# Mutating an antibody Fv against an ArsR family regulator

The site on this ArsR family DNA-binding transcriptional regulator from Paenochrobactrum posed a mixed chemical problem. Acidic and basic side chains lay close together on its strands, beside nonpolar helical surfaces and exposed loops. An antibody Fv had to accommodate all of them at once.

Target sequence: MTENDIFKALADPTRRAVFEKLATGHMNASSLREGMGISQPAMSQHLAVLRGAGLIREEKAGRYVNYEVNPDGLAFIAQWLNQYRAYWPKRIDDLKLLLKDMDQ

Starting Fv: VH: QVQLQQPGAELVKPGASVKLSCKASGYDFLRHYMHWVKQRPGRGLEWIGRILPILFGAAYNEKFKSKATLQVDKPSSTAYMQLSSLTSEDSAVYYCARTDSGRPTRIAYWGQGTTLTVSS VL: QAVVTQESALTTSPGETVTLTCRSSTGAVADGYFVNWVQEKPDHLFTGLIGGTDKRFPGVPARFSGSLIGDKAALTITGGQTEDEAIYFCALLYNNLAVFGGGTKLTVL

Backbone model:
């Protein structure tokens, strides 16, 4: 998992929307698709990209697969940003605001 | 040792708001979910919602969406639940309970609860 | 939203095996639910026993086990002890929700 993989995964507006839904809790792919207007194969591809970046993970409940955010992936982003904290405190604050806007 | 410290009691008047605290120690506060649960005598347990501190995002039982707001203070490792427009129906014991991992589905460690009394 | 049903009371004896069950009104617990079991002892002392349906939390005695039996979740206490007298709640977690059962009062005589 690299910072490039994470940023690439979150560059897509649909993947950000999927991630935002999972940020409030865990759910299966059918529940994630509600209100998003995308096909099941498209959702599966988005989930694969998010999972490959380490931003989400799954847990099986019988035949169903539930997805959830991976706190370790978020901690990686936070640590990556923190290494630059001494150089650009204002730039870090601007990025936090940008990431907040991307969650919408 | 994992500890979730809650005040033992709160007394408030109807119509007011209250902010119940749950101070965490002994684990990675940012990476574990905190759940909140209501217990009234003889009425069992009701799940209110949960929050993952690293994200600020919370999920709520629909029954409590307009009643409860979940928050965290990262520097002090403290979770909060604000209850608004209090009535006698809000008199209960309120627990915080955290997961044993970053998975939201494994509620493991419980605080001792805060007894909230709503009375004039 | 599911209604979660548990036996209201069960009685056992020290050394015996007892099984508590947890049922969903909407169908088989195996299909899309994660099960938690929690023990309540006097003065509001709650102890998590099982999460993820069958995963014992650290420090929980090995006599407690979680499983699925038919359409229900089960908590089995193998070789029950007098200190196991308590109220046991299950919680079913699914699709951003958690719902508790009414609790089973276990008496150990």
């Amino acid at each position: 998992m690299t910072e490039n993989d994470i940023f690439k995964a979150l560059a897509d507006p649909t993947r950000r929307a999927v991630f935002e839904k999972l940020a409030t809790g865990h759910m299966n792919a059918s529940s994630l698709r509600e209100g998003m207007g995308i096909s099941q194969p498209a959702m599966s591809q988005h989930l694969a990209v998010l999972r490959g970046a380490g931003l989400i993970r799954e847990e099986k409940a019988g035949r169903y697969v539930n997805y959830e955010v991976n706190p370790d992936g978020l901690a990686f982003i936070a640590q990556w940003l923190n290494q630059y904290r001494a150089y650009w405190p204002k730039r870090i604050d601007d990025l936090k605001l940008l990431l907040k806007d991307m969650d919408q | 040792q994992v500890q979730l410290q809650q005040p033992g009691a709160e007394l408030v008047k109807p119509g007011a708001s209250v902010k119940l605290s749950c101070k965490a120690s002994g684990y990675d506060f940012l990476r574990h979910y905190m759940h909140w649960v209501k217990q009234r005598p003889g009425r069992g347990l009701e799940w209110i919602g949960r929050i993952l501190p690293i994200l600020f995002g919370a999920a709520y039982n629909e029954k409590f969406k307009s009643k409860a707001t979940l928050q965290v203070d990262k520097p002090s490792s403290t979770a909060y639940m604000q209850l608004s427009s209090l009535t006698s129906e809000d008199s209960a014991v309120y627990y915080c309970a955290r997961t044993d991992s970053g998975r939201p589905t494994r509620i493991a460690y419980w605080g001792q609860g805060t007894t909230l009394t709503v009375s004039s | 939203q599911a209604v979660v049903t548990q036996e209201s009371a069960l009685t056992t004896s020290p050394g015996e095996t007892v099984t508590l069950t947890c049922r969903s009104s909407t169908g088989a617990v195996a299909d899309g639910y994660f099960v938690n079991w929690v023990q309540e002892k006097p003065d509001h002392l709650f102890t998590g026993l099982i999460g993820g349906t069958d995963k014992r939390f650290p420090g929980v005695p090995a006599r407690f086990s979680g499983s699925l039996i038919g359409d229900k979740a089960a908590l089995t206490i193998t070789g029950g002890q007098t200190e196991d007298e308590a109220i046991y709640f299950c919680a079913l977690l699914y699709n951003n929700l958690a719902v508790f059962g009414g609790g089973t009062k276990l008496t150990v005589l």

All structures and binding outcomes here are predictions, with no experimental measurements behind them. The prefixes H: and L: mark the antibody's heavy and light chains, each numbered sequentially, and unprefixed residues belong to the target. Each mutant was made from, and compared with, the best design so far.

## 1. H:R103S

In CDR-H3, H:R103 formed a salt bridge with E68, hydrogen-bonded to the E58 backbone and lay against E59 and the like-charged R57. The short version for H:R103S was likely much worse binding. The mutant could not be placed reliably on the target, suggesting that the starting interface depended on the arginine's reach and charge. The starting design was retained.

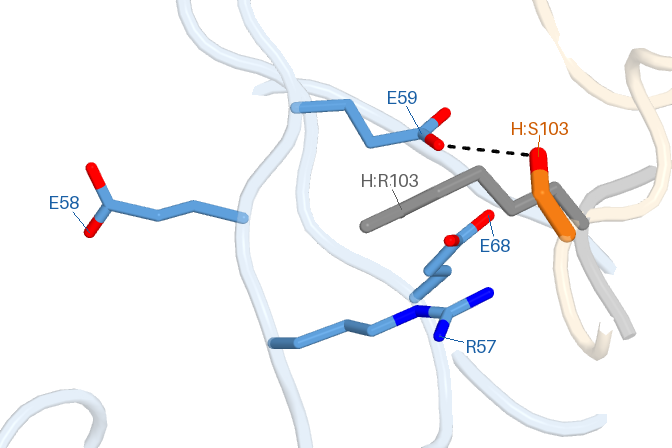
H:R103S is shown with R57, E58, E59 and E68, with the old side chain gray, the new one orange and target residues blue. Each close-up shows one of several predicted models, with close polar atoms joined by dashes; the discussion ignores those that don't recur across predictions.

## 2. H:R31T, H:L55I and H:P104S

H:R31 in CDR-H1 paired with D72 and touched P71 and A75. H:L55 in CDR-H2 contacted A23, V69 and L74, while H:P104 in CDR-H3 rested against H26 and E68. Introducing H:R31T, H:L55I and H:P104S was predicted to raise binding, and this mutant became the best design so far.

H:T31 retained only P71, and H:I55 kept A23 and L74. H:S104 hydrogen-bonded to E68 through both its hydroxyl and its backbone, which proline cannot do. H:Y33 also bonded to E68, while H:R103 lost its salt bridge there, and a backbone hydrogen bond formed between L:A30 and R63. Neutral donors may have suited E68 well, although no single mutation could be credited.

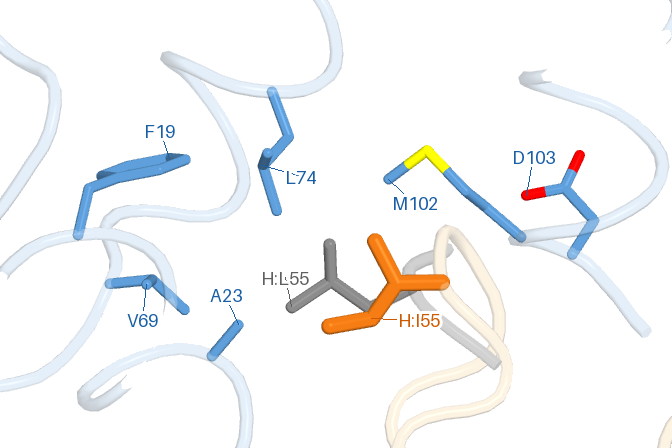
H:L55I is shown with F19, A23, V69, L74, M102 and D103.

## 3. H:G102F

The backbone of H:G102 in CDR-H3 hydrogen-bonded to R57. In the model, H:G102F rendered the binder far less sticky toward the target. No dependable binding arrangement emerged. The ring may have lacked room, or the loop may have needed a backbone shape that favors glycine.

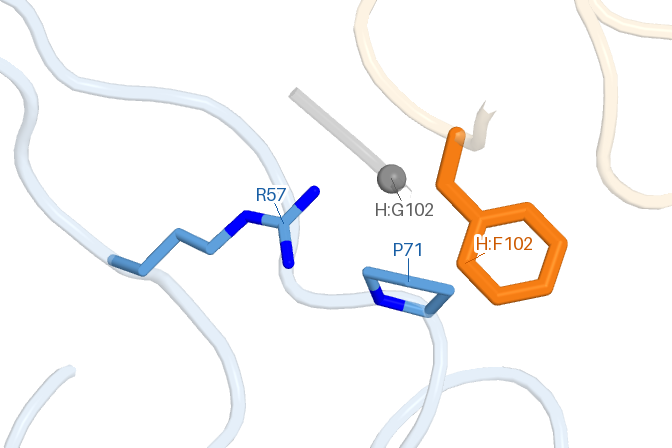
H:G102F is shown with R57 and P71.

## 4. L:N95D

L:N95 in CDR-L3 only grazed H26. With L:N95D, the binder was expected to bind about as tightly, and the mutation was not adopted. The similarly sized aspartate made the same marginal contact, so its charge probably had little to act on.

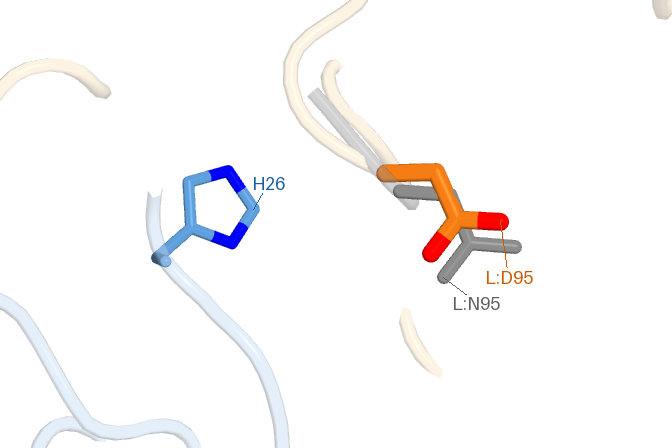
L:N95D is shown with H26.

## 5. H:Y33S, L:Y33N and L:N95S

H:Y33 in CDR-H1 lay against E68 and hydrogen-bonded to it. L:Y33 in CDR-L1 brushed A61, and L:N95 brushed H26. For H:Y33S, L:Y33N and L:N95S together, the prediction was much worse binding. The mutant's position on the target was uncertain. Removing both aromatic rings may have cost support for the loops as well as the bond to E68, but the individual effects were not separable.

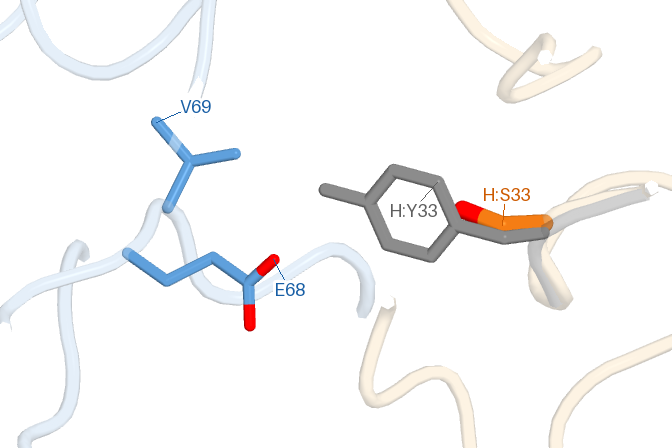
H:Y33S is shown with E68 and V69, with the mutant laid onto the earlier design's pose.

## 6. H:R103N, L:G32R and L:N96G

H:R103 still lay against R57 and bonded to the E58 backbone. L:G32 in CDR-L1 shared a backbone hydrogen bond with A61, and L:N96 in CDR-L3 contacted G25 and bonded to both the backbone and side chain of H26. Introducing H:R103N, L:G32R and L:N96G was predicted to lower binding sharply.

H:N103 bonded to E59, but H:T105 lost its own bond there. L:R32 lacked the A61 bond and merely skimmed Y64, while L:G96 held H26 through its backbone alone. A weaker light-chain hold on these parts of the target plausibly contributed.

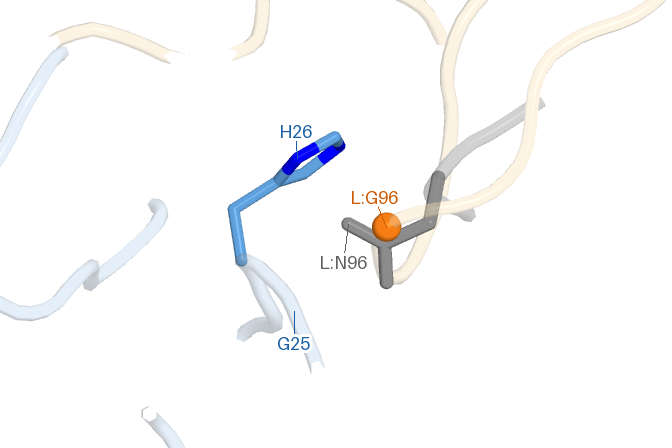
L:N96G is shown with G25 and H26.

## 7. H:Y33T, H:G102I and H:R103L

H:Y33, H:G102 and H:R103 hydrogen-bonded to E68, R57 and the E58 backbone, respectively. H:Y33T, H:G102I and H:R103L left the modelled binder far less sticky, and no trustworthy complex was obtained. Greasy side chains were probably a poor match for these charged strands, and isoleucine may have met the same obstacle as phenylalanine in mutant 3.

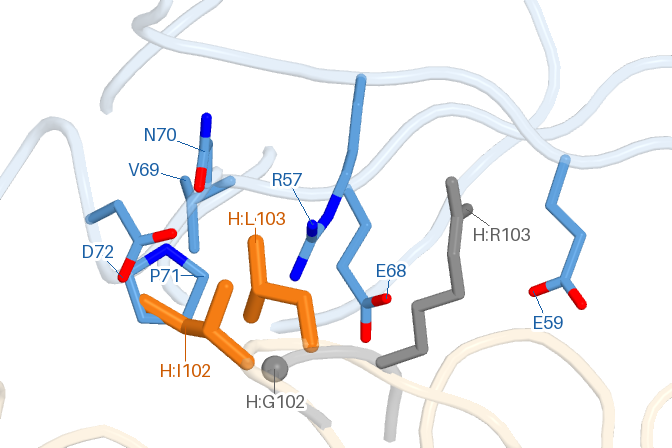
H:G102I and H:R103L are shown with R57, E59, E68, V69, N70, P71 and D72, with the mutant laid onto the earlier design's pose.

## 8. H:R103S

This mutation was repeated in the background of mutant 2, where H:R103 bonded to the E58 backbone and sat close to R57. With H:R103S, the binder was now expected to bind more tightly, and the mutation was carried forward.

H:S103 hydrogen-bonded to E59, H:R106 settled against E59, and H:Y33 lost its bond to E68. The contrast with mutant 1 probably reflected the arginine's changed role. Once it no longer paired with E68, removing it cost little and relieved repulsion from R57.

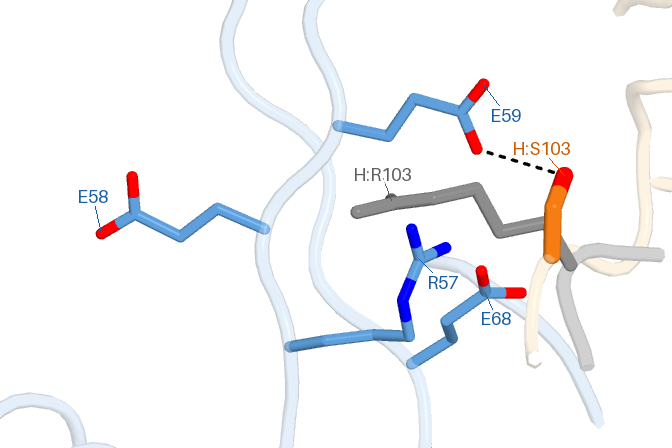
H:R103S is shown with R57, E58, E59 and E68.

## 9. H:Y33F, H:G102A and L:G32N

H:Y33 now only skirted E68, V69 and P71, and H:G102 lightly touched R57, E68 and P71. L:G32 retained its backbone bond with A61. The short version for H:Y33F, H:G102A and L:G32N was likely much worse binding. No reliable bound structure resulted. Replacing the glycines may have distorted their loops, although loss of the tyrosine hydroxyl could also have mattered.

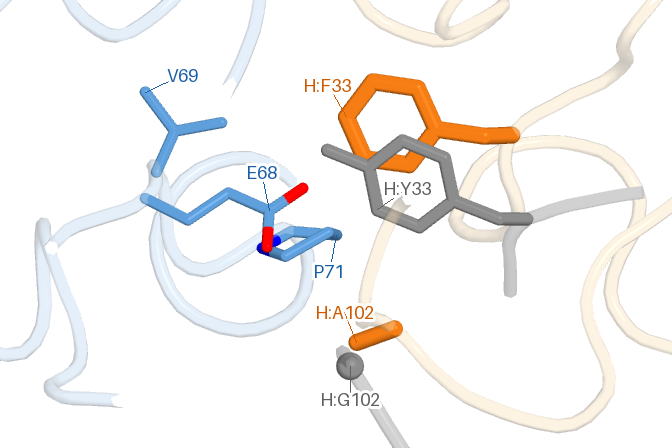
H:Y33F and H:G102A are shown with E68, V69 and P71.

## 10. H:I54M

H:I54 in CDR-H2 rested on the helical residues L74 and A75. Introducing H:I54M was predicted to lower binding substantially. Methionine touched the same residues, so the contacts did not explain the loss. A compact, branched side chain may have fitted this surface better than a flexible one.

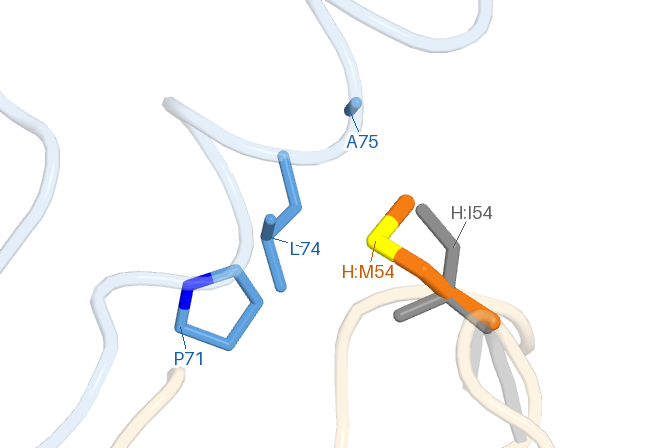
H:I54M is shown with P71, L74 and A75.

## 11. H:L52K

H:L52 in CDR-H2 made a nonpolar contact with P71. H:L52K rendered the binder far less sticky in the prediction, with no well-defined position on the target. The proline ring offered nothing to offset a charge, so burying lysine against it was probably costly.

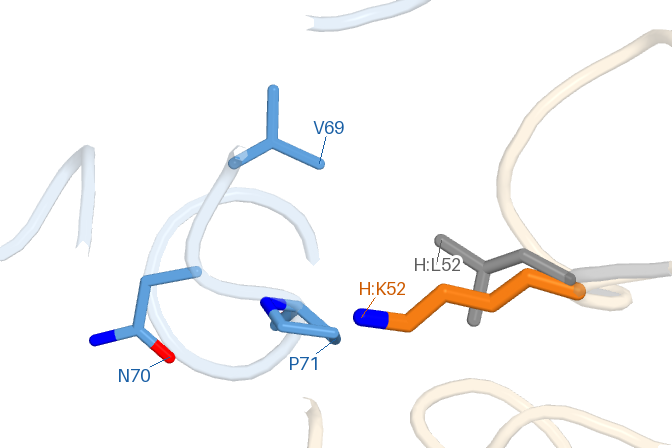
H:L52K is shown with V69, N70 and P71, with the mutant laid onto the earlier design's pose.

## 12. H:G57V

H:G57 in CDR-H2 had no consistent contact with the target. With H:G57V, the binder was expected to bind more tightly, and this mutant became the best design so far. Valine reached the helical residue T24. It probably extended the nonpolar face of CDR-H2 over surface that glycine had left uncovered.

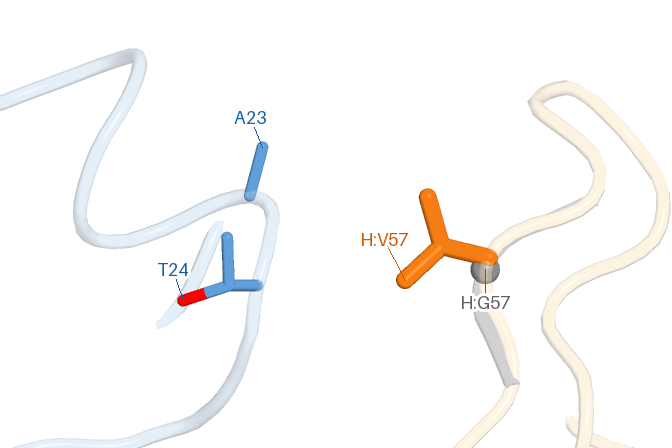
H:G57V is shown with A23 and T24.

## 13. H:Y33K

H:Y33 made only glancing contact with E68, V69 and P71. For H:Y33K, the forecast was much worse binding. Although lysine might in principle have paired with E68, the complex could not be modelled with confidence. The tyrosine may have supported neighboring binder loops, a role consistent with mutants 5, 7 and 9.

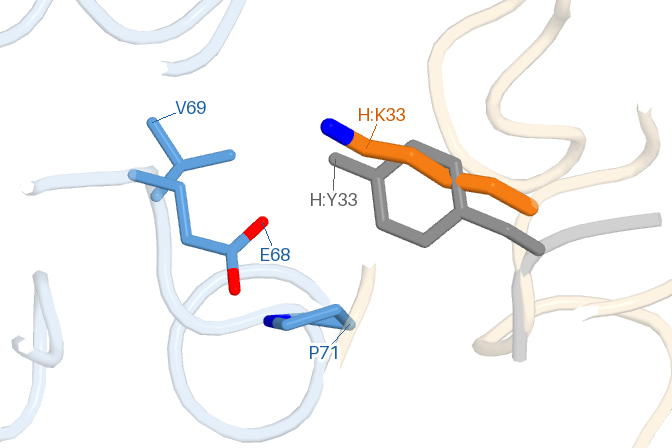
H:Y33K is shown with E68, V69 and P71.

## 14. H:I55L, H:S104G and L:Y33F

H:I55 contacted L74, H:S104 bonded to E68 through its side chain and backbone, and L:Y33 brushed A61 and G62. Introducing H:I55L, H:S104G and L:Y33F was predicted to lower binding markedly. H:L55 and L:F33 preserved their predecessors' contacts, whereas H:G104 kept only the backbone bond. The missing serine hydroxyl was the most visible explanation, but it was not tested alone.

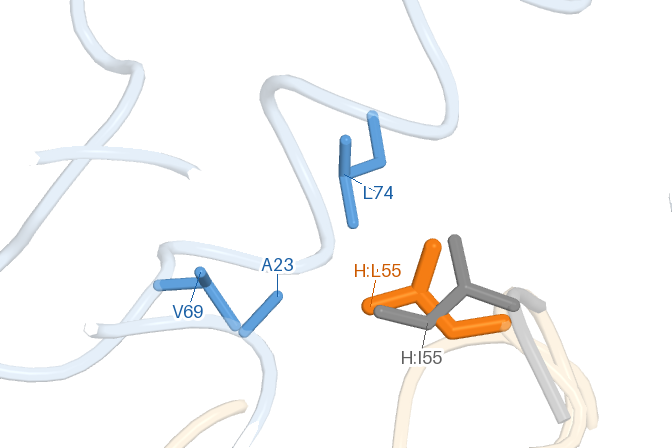
H:I55L is shown with A23, V69 and L74.

## 15. H:S103N

H:S103 hydrogen-bonded to E59. H:S103N made the modelled binder less sticky toward the target. Asparagine kept that bond and H:Y33 regained its bond to E68, but E59 lost both the H:T105 hydrogen bond and its packing with H:R106. The larger amide apparently disturbed its neighbors, in line with the loss of the same H:T105 bond in mutant 6.

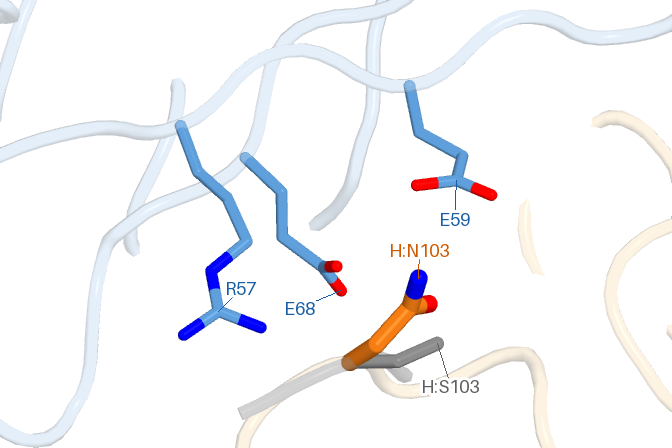
H:S103N is shown with R57, E59 and E68.

## 16. H:S101E

H:S101 in CDR-H3 had only a slight contact with R57. With H:S101E, the binder was expected to bind about as tightly, and serine was retained. Glutamate formed no lasting contact with the target. A nearby opposite charge was apparently not enough to produce a salt bridge.

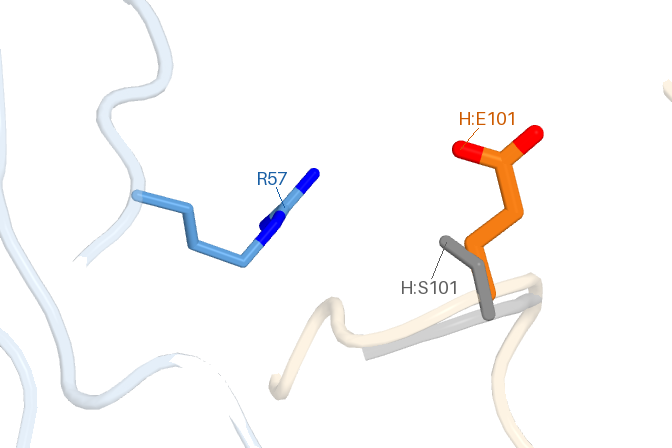
H:S101E is shown with R57.

## 17. L:Y33P

L:Y33 lightly touched A61 and G62. The short version for L:Y33P was likely much worse binding. Proline still grazed A61, but the adjacent L:G32 lost its backbone bond to that residue. L:N95 took up contacts with G25 and H26, while L:N96 lost G25 and H:R106 lost its packing with E59. Proline probably reshaped CDR-L1 and shifted the surrounding interface.

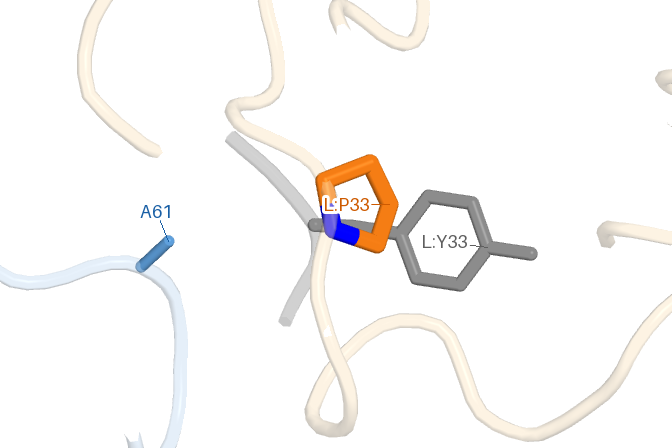
L:Y33P is shown with A61.

## The best design and the target's preferences

Mutant 12 was the best overall and was predicted to bind far better than the starting Fv, with a confidently modelled interface. It carried H:R31T, H:L55I, H:G57V, H:R103S and H:P104S, with the light chain unchanged.

Final Fv: VH: QVQLQQPGAELVKPGASVKLSCKASGYDFLTHYMHWVKQRPGRGLEWIGRILPIIFVAAYNEKFKSKATLQVDKPSSTAYMQLSSLTSEDSAVYYCARTDSGSSTRIAYWGQGTTLTVSS VL: QAVVTQESALTTSPGETVTLTCRSSTGAVADGYFVNWVQEKPDHLFTGLIGGTDKRFPGVPARFSGSLIGDKAALTITGGQTEDEAIYFCALLYNNLAVFGGGTKLTVL

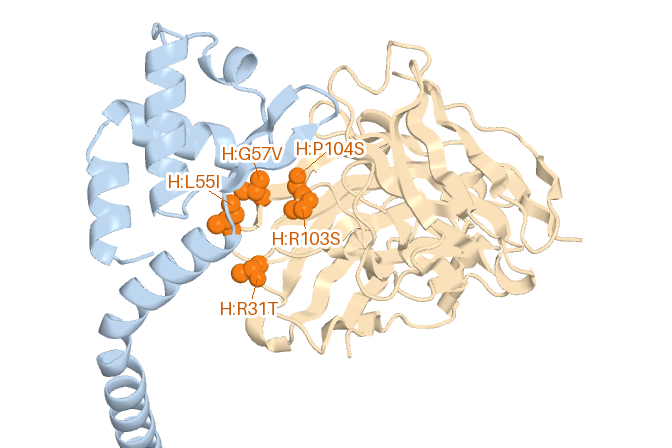
The whole final complex is shown with the target pale blue, the binder pale orange and the side chains that differ from the start as orange spheres.

On the helices, the predictions favored compact, uncharged side chains: H:T31 and H:L52 against P71, H:I54 against L74 and A75, H:I55 against L74, and H:V57 against T24. On the strands, they favored small hydroxyl-bearing residues, with H:S103 and H:T105 bonding to E59 and H:S104 to E68, and with H:R106 lying against E59. Serine was preferred at H:103 only in the background where arginine had lost its salt bridge to E68.

The light chain supplied the rest of the interface. The backbones of L:A30 and L:G32 bonded to R63 and A61, and the acidic L:D31 paired with R63. The aromatic L:F34 covered H26, E59, A61 and N66, while the amide-bearing L:N96 held G25 and H26.

The predictions argued against bulk at H:G102, lysine at H:L52 or H:Y33, methionine at H:I54, asparagine at H:S103 and proline at L:Y33. They also favored keeping L:G32, although it was replaced only alongside other mutations. Acidic residues at the peripheral H:S101 and L:N95 brought no predicted gain.